# Shaping a nanobody's interface with Mbur_0968

The target was Mbur_0968, a UPF0212 protein from the archaeon *Methanococcoides burtonii*. Its site comprised several strands rich in acidic residues, their adjoining loops and a neighbouring helix. All structures and binding effects described here were computed rather than measured.

Target sequence: MTNYHVTLEAAWLVRDVETADDAIGVAISEAGKRLNPKKLDFVEVDVGTTYCPACSEPFGSVFIAANTALVGLVLEMKVFDAESDEHASRIAKSVIGKALTDVPLNVVDVEEFD

Starting nanobody: EVQLVESGGGVVQPGGSLRLSCAASGFLFDAYGMSWVRQAPGKGPEWVSRISGTKGNTYYADSVKGRFTISRDNSKNTLYLQMNSLRPEDTALYYCARWYGRNRWEISSSQGTLVTVSS

Folding the sequences together gives this model.
């Protein structure tokens, strides 16, 4: 059994915004509002990476078209006493995914810690 | 425009201490994780430390763990690195950078701040 730090990327859709900074603010606020009632305030939420829809290369933090924005978020949590990297990934994705239904999530890093 | 301006470097003897600062402007500082990255003469960039934006959790490279402390003051848009028990191998140009998840960061500072540790 080992402790793991798990990092996920989320693709967060924000409607009715015109600027990247507004989209970021809305995304962070909305994520917090969905995590806090589930007692998941230990999950870290920061701006992350979004990807170009056409080529899948990193685009920056926000992609905006027609007053709709796709904001890349980074979600991080610790998983204690997991059996493996894969087990820790499943736990983190399940825990966060239950709070953030309909939000695309990918595990992008898993590292042991003491 | 996004600006990151490092300061606080200097020349110090082994075992000494320095505190680096990074003044940020032009973006939502609170929303981003931030990193310190250093580059020794003739070497590539080396990640030093990271702090998350919203919770302020901290992370360190093994080479600096226990000696360096990263912190931030979101009310002042400022990132800090307290460096204690400095060693000659800590000599480098130090940059702050926005962290975008994984090991992605942009070194967008104008110059960095030079730390020299020598007798």
């Amino acid at each position: 059994m080992t402790n793991y730090h798990v990092t996920l990327e989320a693709a967060w859709l924000v409607r009715d915004v015109e600027t990247a900074d507004d989209a970021i603010g809305v995304a962070i606020s909305e994520a917090g509002k969905r995590l806090n009632p589930k007692k998941l305030d230990f999950v870290e939420v920061d701006v992350g990476t979004t990807y170009c829809p056409a080529c899948s290369e990193p685009f920056g933090s926000v992609f905006i078209a027609a007053n709709t924005a796709l904001v890349g978020l980074v979600l991080e949590m610790k998983v204690f006493d997991a059996e493996s990297d894969e087990h820790a990934s499943r736990i983190a994705k399940s825990v966060i995914g239950k709070a953030l239904t309909d939000v695309p999530l990918n595990v992008v890093d898993v590292e042991e810690f003491d | 425009e996004v600006q990151l301006v490092e300061s606080g470097g200097g020349v110090v003897q082994p075992g000494g201490s320095l505190r680096l600062s990074c003044a940020a402007s032009g973006f939502l500082f609170d929303a981003y994780g931030m990193s310190w990255v250093r580059q020794a003469p003739g070497k590539g960039p080396e990640w030093v430390s990271r702090i998350s934006g919203t919770k302020g959790n901290t992370y360190y490279a093994d080479s600096v763990k226990g000696r360096f402390t990263i912190s931030r003051d979101n009310s002042k848009n400022t990132l800090y690195l307290q460096m204690n028990s400095l060693r000659p191998e800590d000599t480098a140009l130090y940059y702050c950078a926005r962290w975008y998840g994984r090991n992605r960061w942009e070194i967008s500072s104008s110059q960095g701040t030079l730390v020299t540790v020598s007798s």

Numbering ran sequentially along each chain, without an antibody scheme. Each variant was made by editing the incumbent, the best binder so far.

## The binding loops across the strands and helix

The first variant combined N57P, W99N and R102F. Binder N57 had hydrogen-bonded to target E44, W99 had rested on target V74 and E76, and R102 had formed a salt bridge with target E9. The variant showed essentially unchanged predicted binding and was set aside. The pose shifted: P57 met target H5, N99 grazed target V47, and F102 lay against target T7, V108 and D109. New polar contacts elsewhere may have offset the losses.

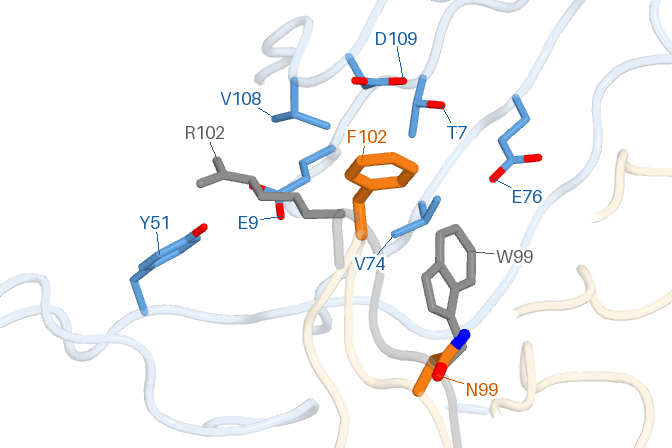
R102F and W99N near target E9, V74 and E76, with old side chains gray, new ones orange and target residues blue. Here and below, any dashes link polar atoms that lie close in one sampled model; the text goes by what most predictions agree on, which may be fewer bonds.

Next came G33A and S52N. Binder G33 had grazed target D46, and S52 had hydrogen-bonded to target E44. The predicted affinity conferred by the pair exceeded the incumbent's, and both were kept. A33 still only brushed target D46, while N52 hydrogen-bonded to both target E44 and E76. The longer amide plausibly bridged two carboxylates where serine reached one, although neither edit was tested alone.

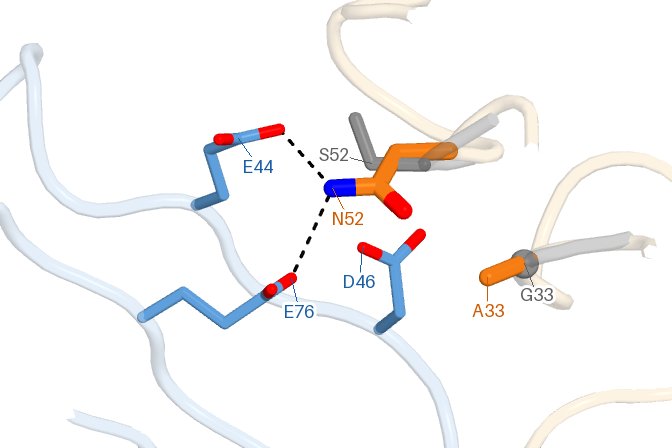
S52N and G33A beside target E44, D46 and E76.

Y32F, T54I and Y100F each removed a hydroxyl. Binder Y32 had touched target V47, T54 had hydrogen-bonded to the backbone of target V45, and Y100 had lain on target G48 and T49. With these edits, the complex was expected to form slightly more readily, and all three were carried forward. F32 additionally reached target I24 and S61, I54 met target I28, and F100 stayed on target G48. Better nonpolar contact with the helix was a possible explanation.

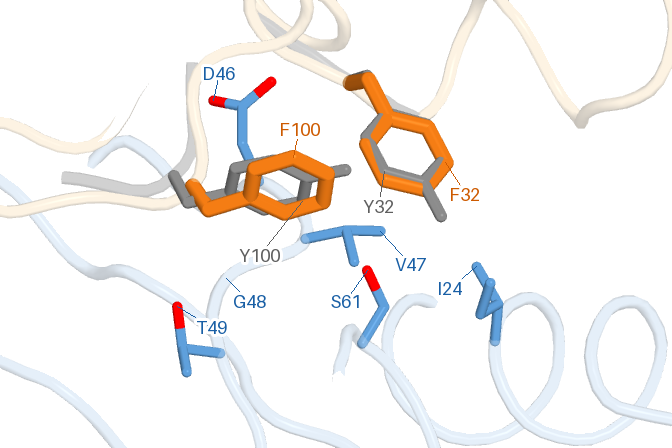
Y100F and Y32F with target I24, V47, G48, T49 and S61.

## CDR2, CDR3 and the target's acidic residues

N57R replaced the binder asparagine that hydrogen-bonded to target E44. After this edit, the binder was predicted to hold on about as tightly as the incumbent, so N57 stayed. R57 formed a salt bridge with target E44 but also approached target K78, whose like charge may have cancelled the benefit.

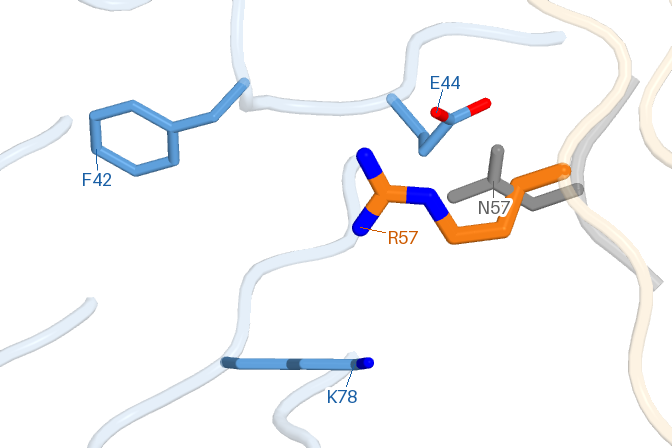
N57R near target F42, E44 and K78.

R102P removed an arginine that had paired with target E9, hydrogen-bonded to target Y51 and touched target V108. The variant showed slightly better predicted binding and became the incumbent. P102 nestled against target T7, V108 and D109. Exposed salt bridges often contribute little once the cost of shedding water is paid, and proline may also have steadied the loop.

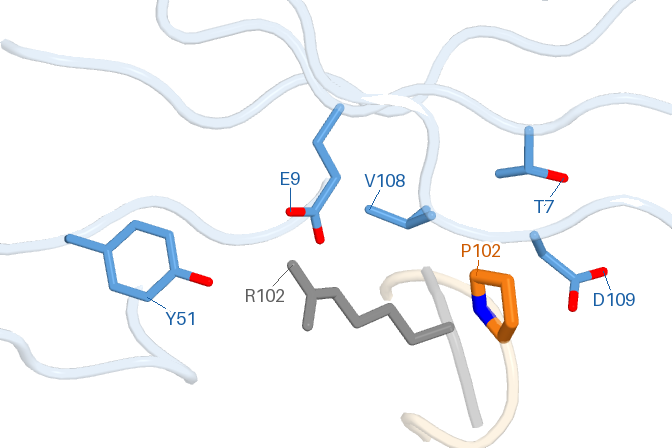
R102P among target T7, E9, Y51, V108 and D109.

N57R was then tried in this background, again replacing the hydrogen bond partner of target E44. The computed affinity roughly equalled the incumbent's, and the edit was dropped. This time R57 leaned on target E44 without a salt bridge, still close to target K78. A nearby acid was apparently insufficient reason to add a positive charge.

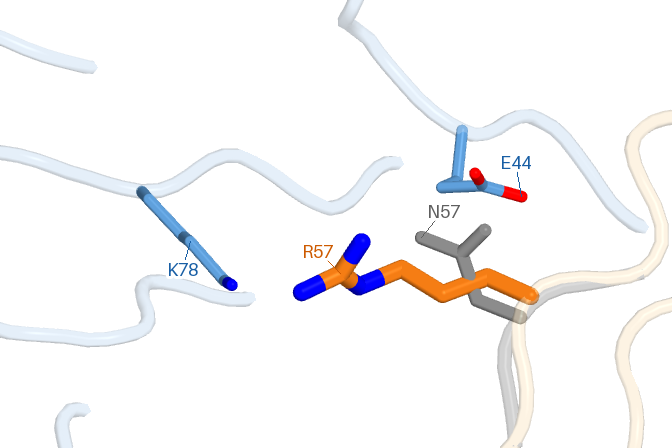
N57R with target E44 and K78.

E106M changed a binder residue with no persistent target contact. The complex was expected to form about as readily as before, and E106 remained. Methionine found no steady partner either, which probably explained the indifference.

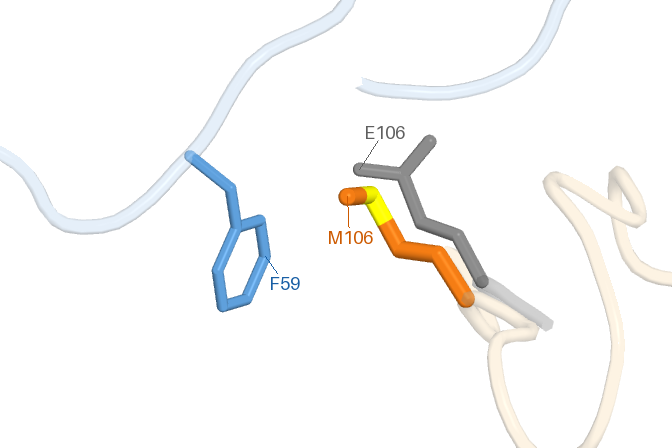
E106M shown with target F59.

K55H, P102Q and R104Y came together. Binder K55 had hydrogen-bonded to the backbone of target D41, P102 had sat on target T7, V108 and D109, and R104 had touched target T49. After these edits, the binder was predicted to hold on far more loosely than the incumbent, which was retained. No reliable pose emerged, so contacts could not explain the loss, and no single edit could be blamed.

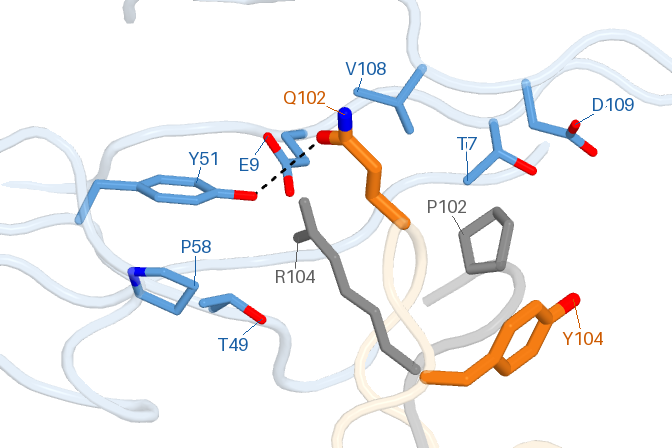
P102Q and R104Y with target T7, T49, V108 and D109.

## CDR1 and CDR3 around target D46 to T49

F100Y restored the hydroxyl to a binder ring resting on target G48. The variant showed essentially unchanged predicted binding and was not kept. Y100 touched target G48 and T49, suggesting that either ring served this surface.

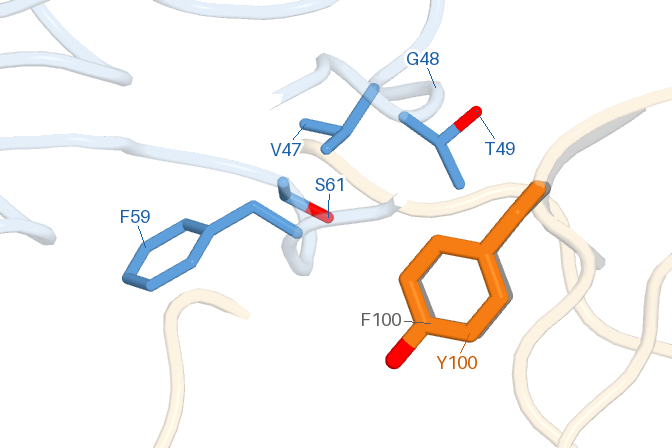
F100Y beside target V47, G48 and T49.

F32Y likewise reverted a binder ring, one that touched target I24 and V47. The modelled affinity about matched the incumbent's, and F32 stayed. Y32 kept target V47 but lost target I24, so that extra helix contact seemed to be worth little.

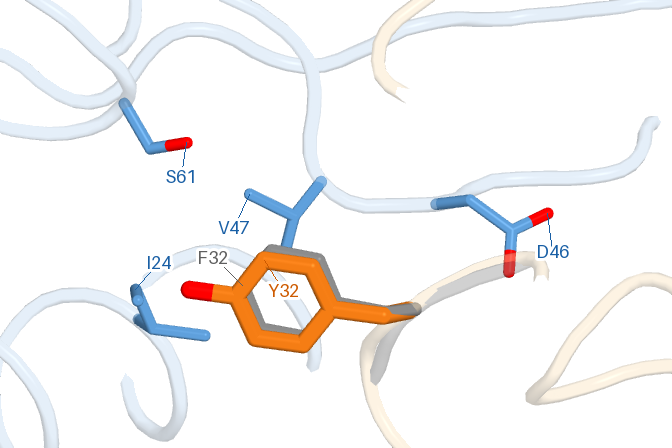
F32Y with target I24, D46, V47 and S61.

G101S added a side chain where the binder's glycine had scarcely reached target V74. The complex was expected to form more readily, and the edit was adopted. S101 only skimmed target E9, and a few contacts elsewhere disappeared, so the contacts did not explain the gain. Serine allows fewer backbone conformations than glycine and may have helped to order CDR3.

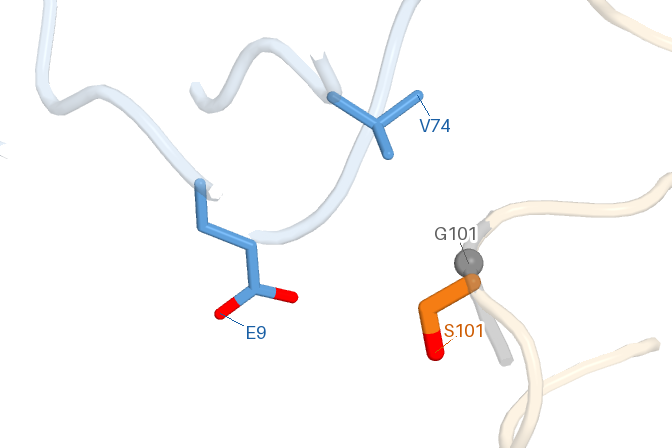
G101S near target E9 and V74.

A33N enlarged a binder residue that lightly touched target D46. Afterwards, the binder's predicted hold was far looser than the incumbent's, and A33 was retained. The variant could not be placed with confidence. Since both glycine and alanine had been accommodated, the position may have lacked room for a larger polar group.

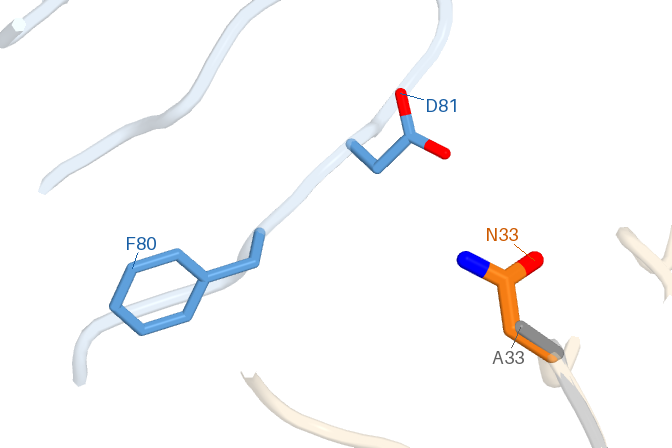
A33N with target F80 and D81, the old binder laid onto the new pose.

F32Y was revisited with S101 present, the phenylalanine still touching target I24 and V47. The variant showed about the same predicted binding, leaving the incumbent in place. Y32 again contacted only target V47, supporting the inference that either ring sufficed.

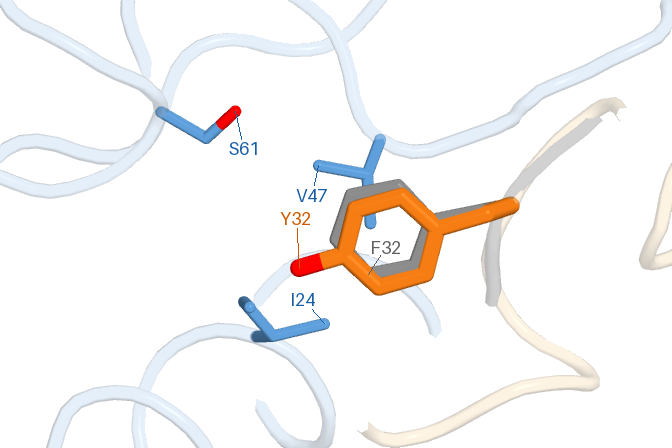
F32Y beside target I24, V47 and S61.

## CDR2 and its neighbouring loops

A33G and N52S undid an earlier pair. Binder A33 had grazed target D46, while N52 had rested on that residue and hydrogen-bonded to target E44 and E76. The predicted affinity trailed the incumbent's, and the reversal was discarded. G33 still grazed target D46, but S52 bonded only to target E44. This again suggested a role for the bridging amide, without excluding one for alanine.

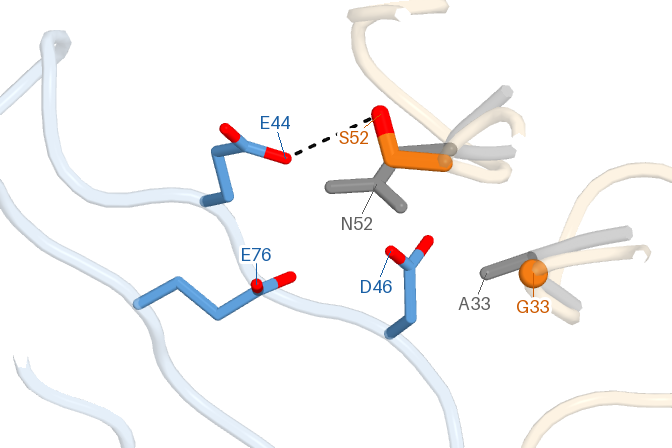
N52S and A33G with target E44, D46 and E76.

I54T and F100L changed the binder residues lying on target I28 and G48, respectively. The complex was expected to form less readily, and neither edit was kept. T54 regained its hydrogen bond to the backbone of target V45 but lost target I28, while L100 remained on target G48. Because the tyrosine reversions had been neutral, I54 was the likeliest source of the earlier slight gain, though losing the ring at position 100 could also have hurt here.

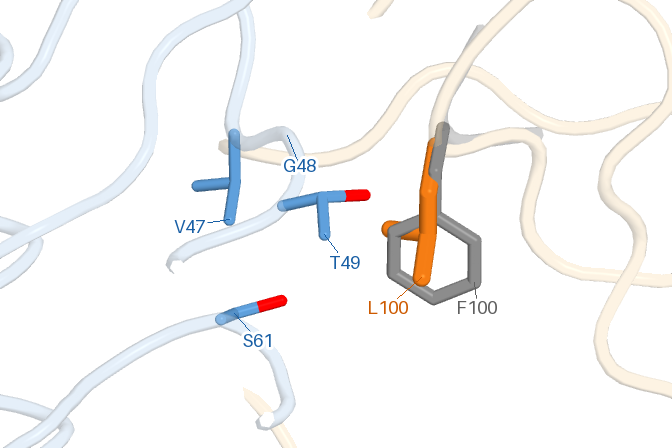
F100L near target V47, G48, T49 and S61.

## The interface as a whole

The best design carried Y32F, G33A, S52N, T54I, Y100F, G101S and R102P. Its predicted binding was far better than the starting nanobody's, and its interface was modelled with confidence.

Final nanobody: EVQLVESGGGVVQPGGSLRLSCAASGFLFDAFAMSWVRQAPGKGPEWVSRINGIKGNTYYADSVKGRFTISRDNSKNTLYLQMNSLRPEDTALYYCARWFSPNRWEISSSQGTLVTVSS

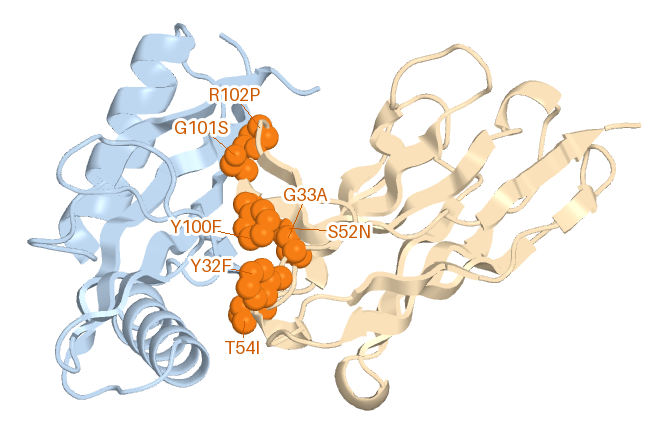
The final complex, with the target pale blue, the binder pale orange and side chains differing from the start as orange spheres.

The predictions favored a polar centre facing the acidic strands: an amide at binder position 52 bridging target E44 and E76, supported by binder R50, N57 and Y59. Backbone hydrogen bonds tied binder positions 31, 53 and 54 to target D46 and V47, while binder K55 and R104 reached the target's loops.

Around that centre, they favored nonpolar packing, with binder I54 against the helix and W99 on target V74, and accepted either phenylalanine or tyrosine at binder positions 32 and 100. In CDR3, serine at 101 and, more modestly, proline at 102 each helped as single edits.

Arginine at binder position 57 and methionine at 106 offered no predicted advantage. The changes to avoid were asparagine in place of the small residue at 33, the combination of K55H, P102Q and R104Y, and, less severely, the paired edits that removed N52 or I54.